# Substitutions in a nanobody against Paenibacillus serine hydroxymethyltransferase

The target is a serine hydroxymethyltransferase from Paenibacillus, or possibly one domain of it: MIVREQPEGFVLIRQHDHAKLSGQIAEHLLPEWMPTGSDREAAVLAITQHDRGWRYLDENPLWDSASSSPFSFINYPLKPKLSSYRAGLDEAEEMDPYAGLLCSKHYASFQQIRYAEEPEAARFYKEELLRQERIQSQLSGLDASRVERHFNLLKLCDSLSLYVCLNEPGVSEDEEHPWYREGIETEIAGLKHLQARWVDEGCVAVSLPLFRSEFTGSITLKRVSRQAIEEKGLGAAYDMAPEITQDVIFRNK

The starting binder is a nanobody of 125 residues: EVQLLESGGGEVQPGGSLRLSCAASGFTLSKANMSWYRQAPGKQREWVSTILFFGVKLYAESVKGRFTISRDNAKNTLYLQMSSLRAEDTAVYYCAKRRGFSMYATLGESDYDYWGQGTLVTVKP

Predicted complex (target, then binder):
Amino acid sequence: MIVREQPEGFVLIRQHDHAKLSGQIAEHLLPEWMPTGSDREAAVLAITQHDRGWRYLDENPLWDSASSSPFSFINYPLKPKLSSYRAGLDEAEEMDPYAGLLCSKHYASFQQIRYAEEPEAARFYKEELLRQERIQSQLSGLDASRVERHFNLLKLCDSLSLYVCLNEPGVSEDEEHPWYREGIETEIAGLKHLQARWVDEGCVAVSLPLFRSEFTGSITLKRVSRQAIEEKGLGAAYDMAPEITQDVIFRNK
Amino acid sequence: EVQLLESGGGEVQPGGSLRLSCAASGFTLSKANMSWYRQAPGKQREWVSTILFFGVKLYAESVKGRFTISRDNAKNTLYLQMSSLRAEDTAVYYCAKRRGFSMYATLGESDYDYWGQGTLVTVKP
């Protein structure tokens, strides 16, 4: 769950809905970033589906009494999180082996997975390297540089979607989420950072010519009040909260 | 102005322990990803450990189970508790502040915008 805290409660965004927004962003990339070819559809599928394992956890959000907020994707308990990651990766691979490969590379690249001391995270990392090796042996004609490009585009689309989700629409540069103070980390066009900013409450502009033209992406969210959580608990308050659609125009500078 | 000042280095016998400190000023330490690096004579600087701003601790394989990264947010100070020290741990140890945040495993020196002057740790032969 992506969590934005507000004075009266929380904005809650499902990880899979964030992943769908990541896919919408990928669909609109110019061919010079996302090349045409037989593997393009599978790369966009990977980007769209990269957090599908979270569907099971986000249906039953957990309360973190230490922070007095719902657990976010950042601080969620490790064991159930890794279990859901495996399930989501199995599903992505079943949809398309190449999409499974990209999603596996994505999770294996997390600092909390790659470098964690926890034995379960270290085991998950090694198991995912074995998954990647198995898929690579099953698929003929894989180009390593093209796989790396798709992997880097997954990271970019994921990060740009999170930029939208972690900021209040129309936020000023001074009030942006701390993760994006230096821009969005990227490995495209020899740049280390992509600049993004809210032009107004409905529009995000990026510092590279990423898109053929501006487009509207959309994301589903819920607003859950502290009062509703106190009266019913987080689970019931979340289930009863109405879904809200937020539209965002993405444009080049 | 961001400043990082390491201390607590010195000579130690093999199997011994040291605690390094890094006093931080000009920023809130608990809002940044903080790392320890080390450089042995004639070698490139290598990553040792990171504490992410939300408290997750990461370690290089060579130090897992022997070193512990921690912080005191009230003192704005980063620590490295070193135990079971070996001759190969002899190095200048640096405290570093990461430029931004990434959830991905990027540990290049160019991702860090501020470095301390370093503190020498010598493990006797």

Numbering runs sequentially along each chain and follows no antibody scheme. The target site combines helical residues, including Phe110, Gln111, Gln112, Tyr115 and Asp158, with a loop carrying Trp179, Glu182 and Glu185. The binder's CDR3 loop spans both parts, while CDR2 lies against target Ile74, Gln112, Tyr115 and Trp179. All structures and outcomes here are computed, not measured, and real binding may differ.

## Round 1: G100V

G100V, in CDR3, is predicted to stabilize the complex and becomes the running best. Glycine makes no steady contact, whereas valine rests against target Gly183, Ile184, Glu185 and His193. The gain may come from having a side chain here, or from stiffening the loop by removing a glycine.

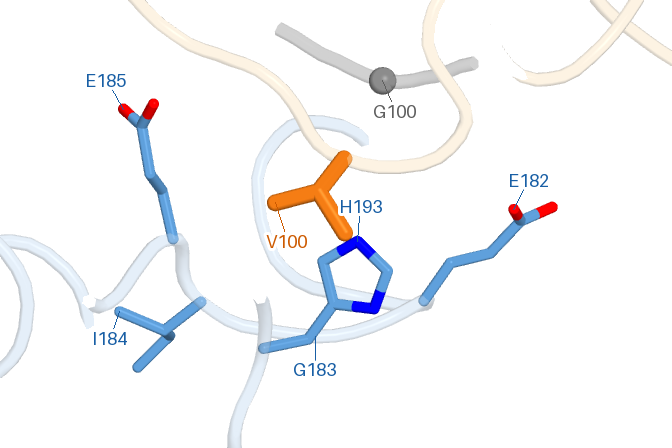
G100V beside target Glu182 to Glu185 and His193, with the old residue in gray, the new in orange and the target in blue. Only one of the repeated predictions is pictured each time, with dashes for its possible hydrogen bonds; a bond that most other predictions lack is treated as absent in the text.

## Round 2: T106S

The CDR3 substitution T106S leaves predicted affinity about the same and is not kept. Threonine grazes target Gln111 and Glu185, and serine grazes Gln111 and Tyr115, so the lost methyl group seems to contribute little.

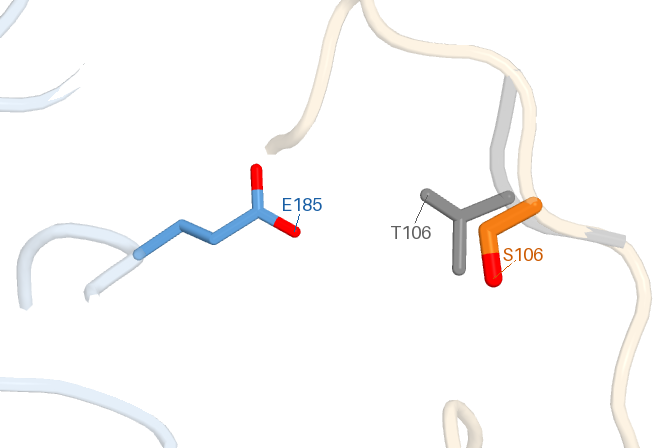
T106S with target Glu185.

## Round 3: V100A

V100A comes out level with the running best, so valine stays. Alanine only brushes the target loop that valine packs against, while binder Arg99 gains a hydrogen bond to the target's Glu182 backbone and binder Asp113 a salt bridge to target Lys192. These may compensate, or replacing glycine may matter more than side-chain size.

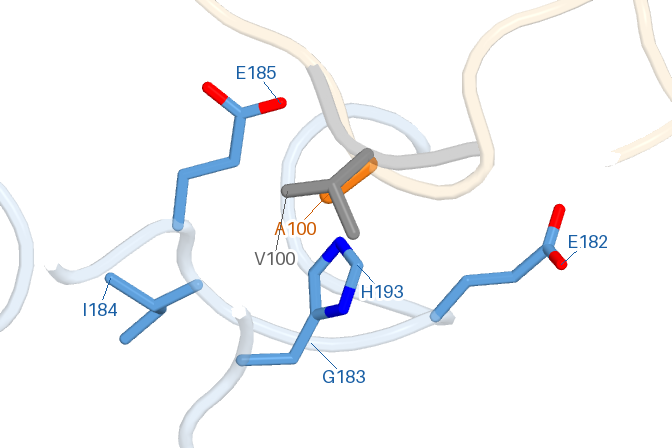
V100A beside target Glu182 to Glu185 and His193.

## Round 4: T106H

With T106H, the prediction hardly moves, and threonine remains. Histidine packs against target Glu185 and hydrogen-bonds to it, where threonine makes only glancing contact. An added bond need not pay, perhaps because polar groups give up water to form it.

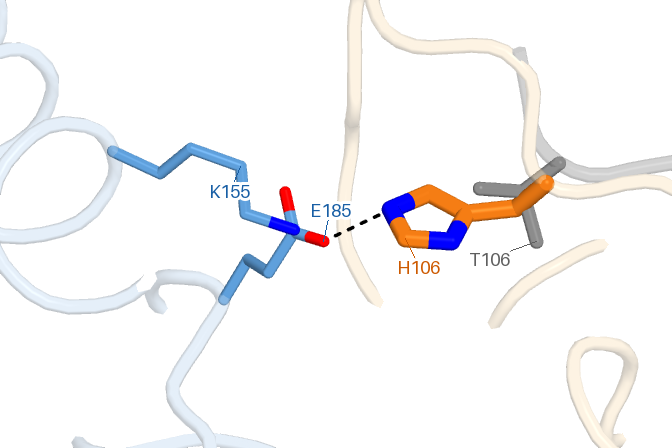
T106H with target Lys155 and Glu185.

## Round 5: R99W+F101S

R99W+F101S, both in CDR3, is predicted to destabilize the complex severely and is dropped. In the running best, Arg99 forms a salt bridge with target Glu182 and Phe101 lies against target Trp179. The variant cannot be placed reliably on the target, so its contacts are unknown. Losing aromatic packing is a plausible cause, but the two substitutions cannot be separated.

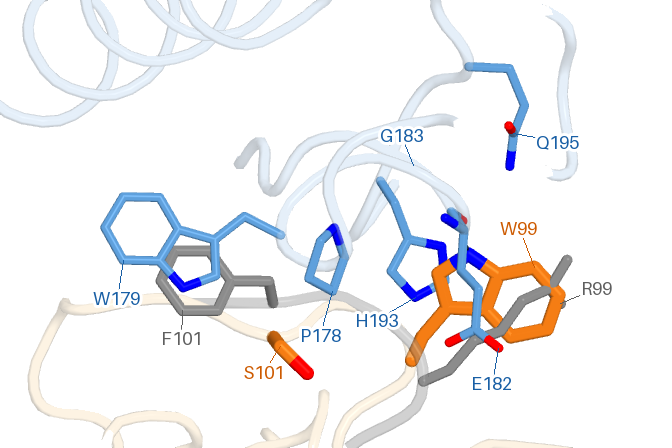
R99W+F101S with target Pro178, Trp179, Glu182 and His193.

## Round 6: F54D

Predicted affinity is higher with F54D, in CDR2, which joins G100V in the running best. Phenylalanine leans on target Ile74 and Gln112, while aspartate hydrogen-bonds to Gln112. The backbone of binder Lys31 also gains a hydrogen bond to target Trp179. A small polar group may suit the glutamine's amide better than a bulky ring does.

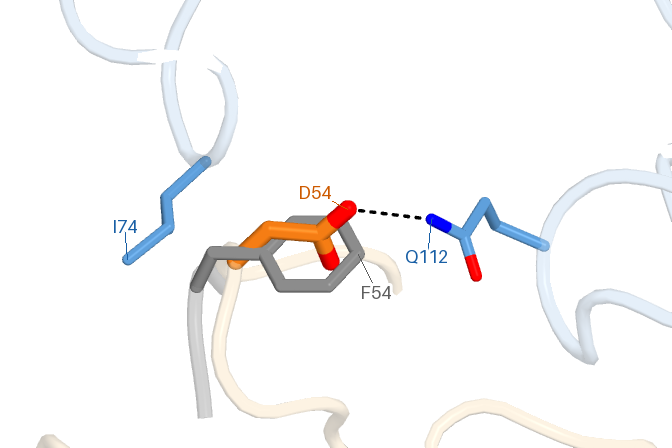
F54D with target Ile74 and Gln112.

## Round 7: T106S

On this new background, T106S again makes no appreciable difference to the prediction and is set aside. Both side chains skim target Gln111, and serine also skims Tyr115, consistent with a peripheral position.

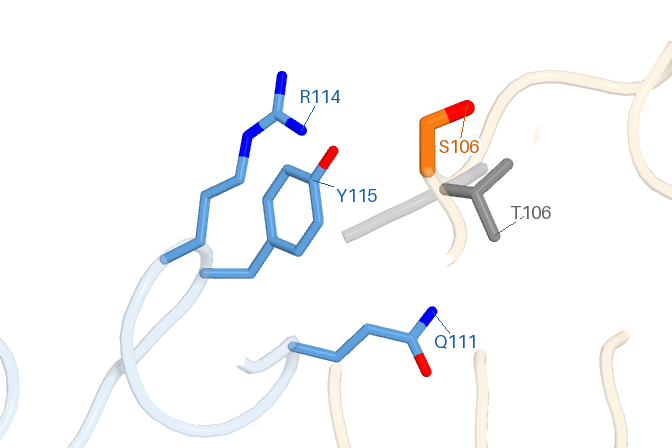
T106S with target Gln111, Arg114 and Tyr115.

## Round 8: L52F

L52F, in CDR2, comes out behind in the prediction, so leucine stays. Leucine contacts both target Gln111 and Gln112, but phenylalanine keeps only Gln111. The rigid ring probably fits this helical surface less well, despite a new hydrogen bond from binder Asn33 to target Gln111.

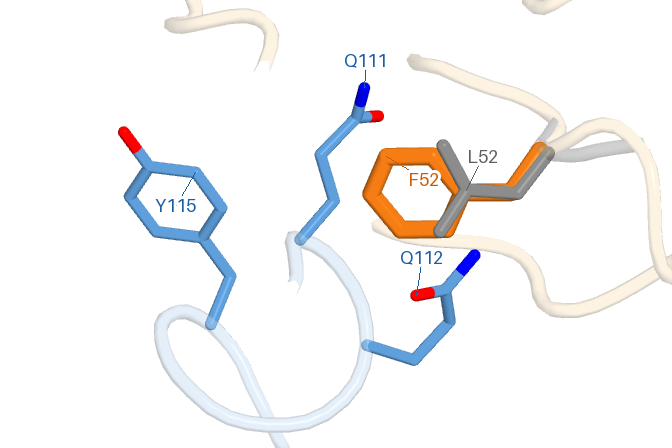
L52F with target Gln111, Gln112 and Tyr115.

## Round 9: N33D

With N33D, in CDR1, predicted affinity is much lower, and the substitution is rejected. Asparagine lightly touches target Gln111, and aspartate has no lasting contact. Binder Lys31 loses its hold on target Pro178 and Trp179 and sits near the like-charged target Arg181, while binder Leu52 loses target Gln111. The added charge appears to unsettle the neighboring binder residues.

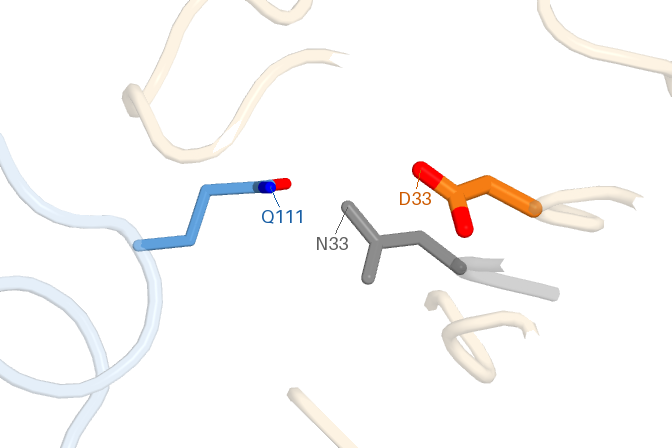
N33D with target Gln111.

## Round 10: S110F

S110F, in CDR3, ties with the running best in the prediction and is not adopted. Serine just reaches target Lys192, and phenylalanine finds no steady partner, so its extra hydrophobic surface apparently goes unused.

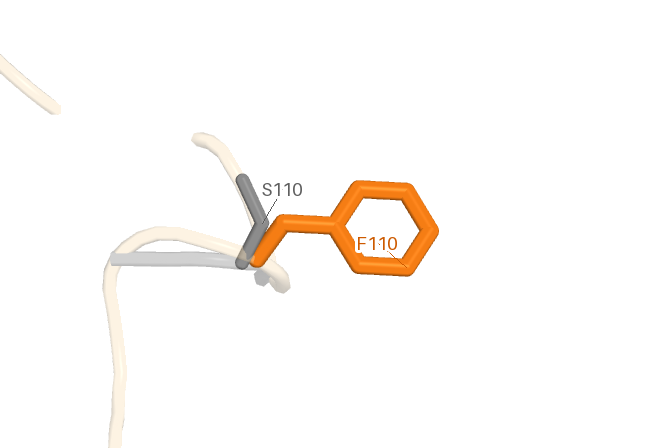
S110F, with no target residue near enough to draw.

## Round 11: L107K

Predicted affinity holds steady with the CDR3 substitution L107K, and leucine is retained. Lysine exchanges leucine's packing against target Tyr115 for a salt bridge with target Glu187, seemingly an even trade.

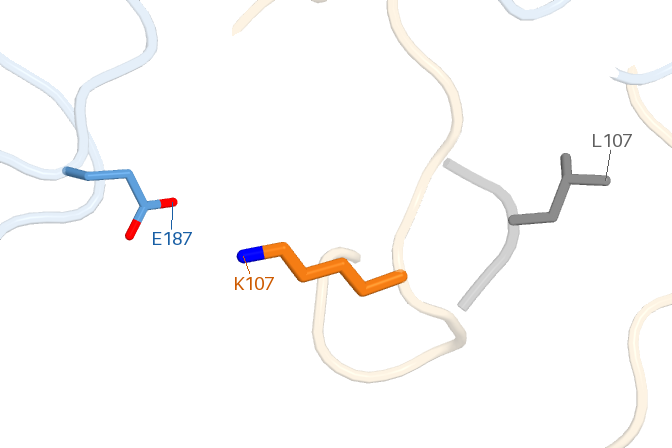
L107K with target Glu187, the old binder overlaid on the new pose.

## Round 12: L107F

L107F is predicted to destabilize the complex and is discarded. Like leucine, phenylalanine lies against target Tyr115. Elsewhere some packing is gained, but binder Lys31 loses target Pro178 and Trp179, and binder Leu52 loses target Gln112. The ring may shift the binder unfavorably in a way that leucine and flexible lysine do not.

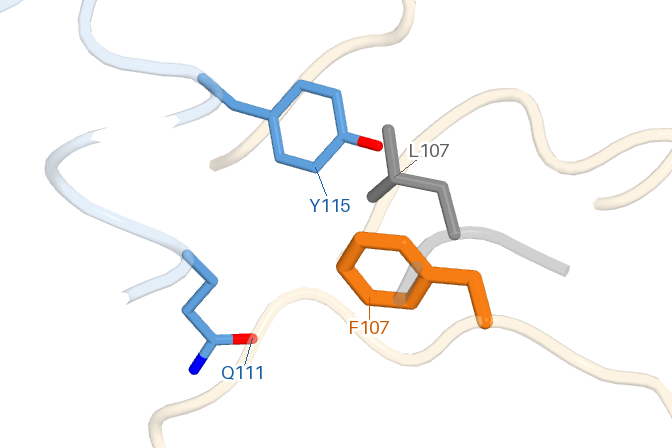
L107F with target Gln111 and Tyr115.

## Round 13: M103R

M103R, in CDR3, comes out neither ahead nor behind, leaving the running best unchanged. Arginine preserves methionine's contact with target Phe110 and backbone hydrogen bond with target Gln111, and adds packing against Trp179 and a salt bridge to Asp158. Offsetting this, perhaps, binder Val100 loses target Gly183 and binder Tyr114 loses its hydrogen bond to target Glu182.

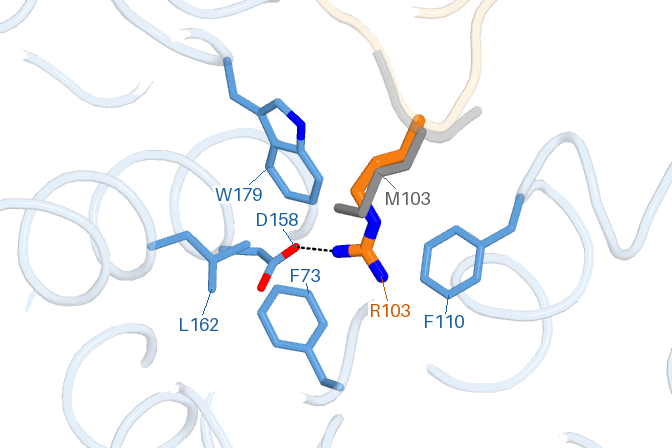
M103R with target Phe73, Phe110, Asp158, Leu162 and Trp179.

## Round 14: M34I+R99E

M34I+R99E comes out ahead in the prediction, and both substitutions enter the running best. Binder position 34, in CDR1, has no steady target contact before or after. Arg99 lies against target Glu182 and His193 and hydrogen-bonds to the latter, whereas glutamate scarcely meets either.

Those local changes do not explain the gain. Although some other contacts are lost, binder Thr28 and Lys31 gain packing against target Pro178 and Trp179 respectively, and binder Asn33 hydrogen-bonds to target Gln111. CDR1 may be seated better, but neither substitution can take the credit alone.

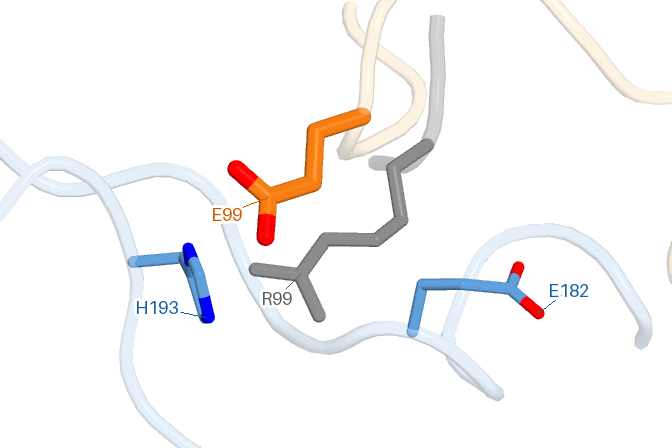
R99E with target Glu182 and His193.

## Round 15: Y59M+E99V

Y59M+E99V lowers predicted affinity sharply and is not carried forward. At CDR2 position 59, both tyrosine and methionine only brush target Glu117. Val99 keeps a faint contact with target Glu182 but not His193, and binder Lys31 stops packing against target Trp179. These modest changes do not account for so large a loss or show which substitution causes it.

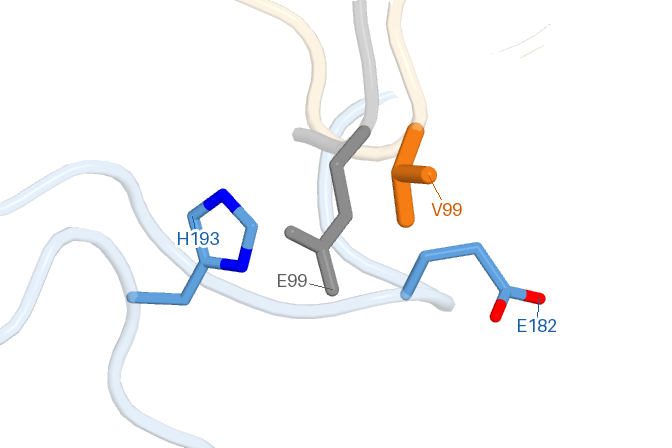
E99V with target Glu182 and His193.

## Round 16: D113W

D113W, in CDR3, falls behind in the prediction, so aspartate remains. Aspartate sits just within reach of target Lys192, while tryptophan has no steady contact. The hydrogen bonds from binder Asn33 to target Gln111 and binder Tyr104 to target His106 also disappear. Lost charge attraction and these indirect shifts may both contribute.

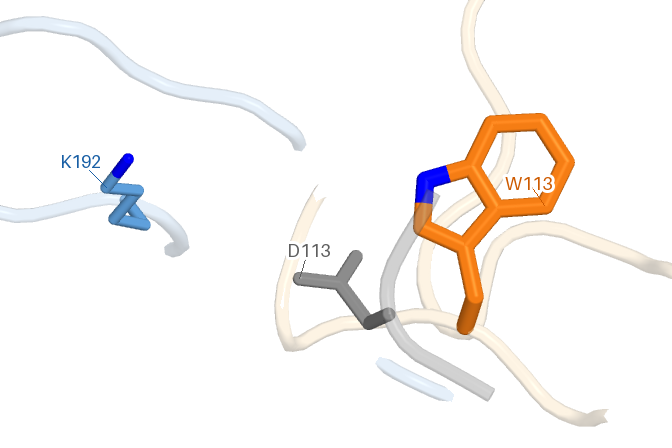
D113W with target Lys192.

## Round 17: K31Y

The CDR1 substitution K31Y leaves predicted affinity essentially unchanged, and lysine stays. Tyrosine retains the packing against target Pro178 and Trp179, extends it to His177 and gains a hydrogen bond from its backbone to Trp179. Binder Glu99, however, comes close to target Glu182, and their repulsion may cancel any benefit.

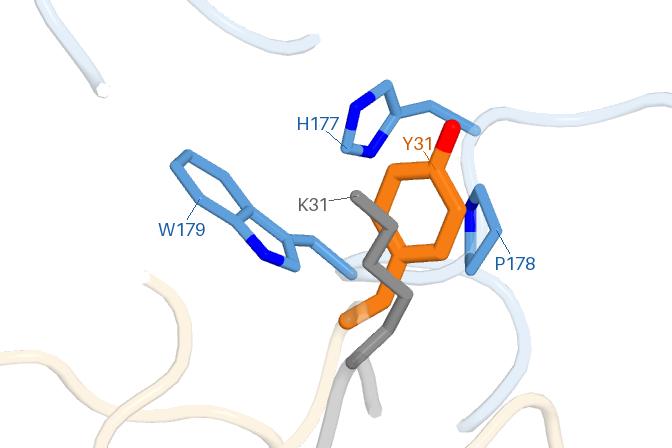
K31Y with target His177, Pro178 and Trp179.

## The overall best: M34I+F54D+R99E+G100V

The best design of the series comes out far ahead of the start in the prediction, with a confidently modelled interface: EVQLLESGGGEVQPGGSLRLSCAASGFTLSKANISWYRQAPGKQREWVSTILFDGVKLYAESVKGRFTISRDNAKNTLYLQMSSLRAEDTAVYYCAKREVFSMYATLGESDYDYWGQGTLVTVKP

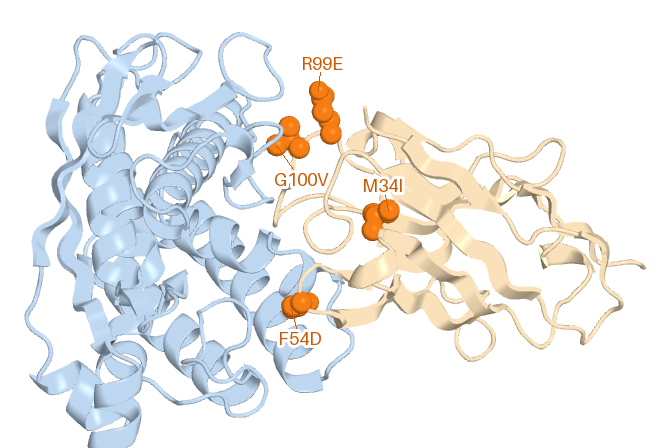
The whole complex, with the target in pale blue, the binder in pale orange and the side chains of M34I+F54D+R99E+G100V as orange spheres.

## What this target wants from a binder

The predictions favor an interface carried by CDR3. Binder Tyr104 packs among target His106, Ser109, Phe110 and Lys155 and hydrogen-bonds to His106 and Asp158. Target Glu185 takes a salt bridge from binder Arg98 and a hydrogen bond from Ser102, while target Trp179 meets the binder's aromatic Phe53 and Phe101. None of these binder positions is varied alone, so their value is inferred from the modelled contacts.

Around this core, the predictions favor valine or alanine over glycine at binder position 100, leucine over phenylalanine at 52, and leucine or lysine at 107. Aspartate is preferred to phenylalanine at 54, although its hydrogen bond is not among the final contacts. Neutral asparagine suits 33, and Ile34 and Glu99 are supported only as a pair.

The predictions disfavor aspartate at 33, the aromatic rings tried at 52, 107 and 113, and the pairs R99W+F101S and Y59M+E99V. Extra contacts at 31, 103 and 106 bring no predicted gain, so a new contact is best weighed against what changes across the rest of the interface.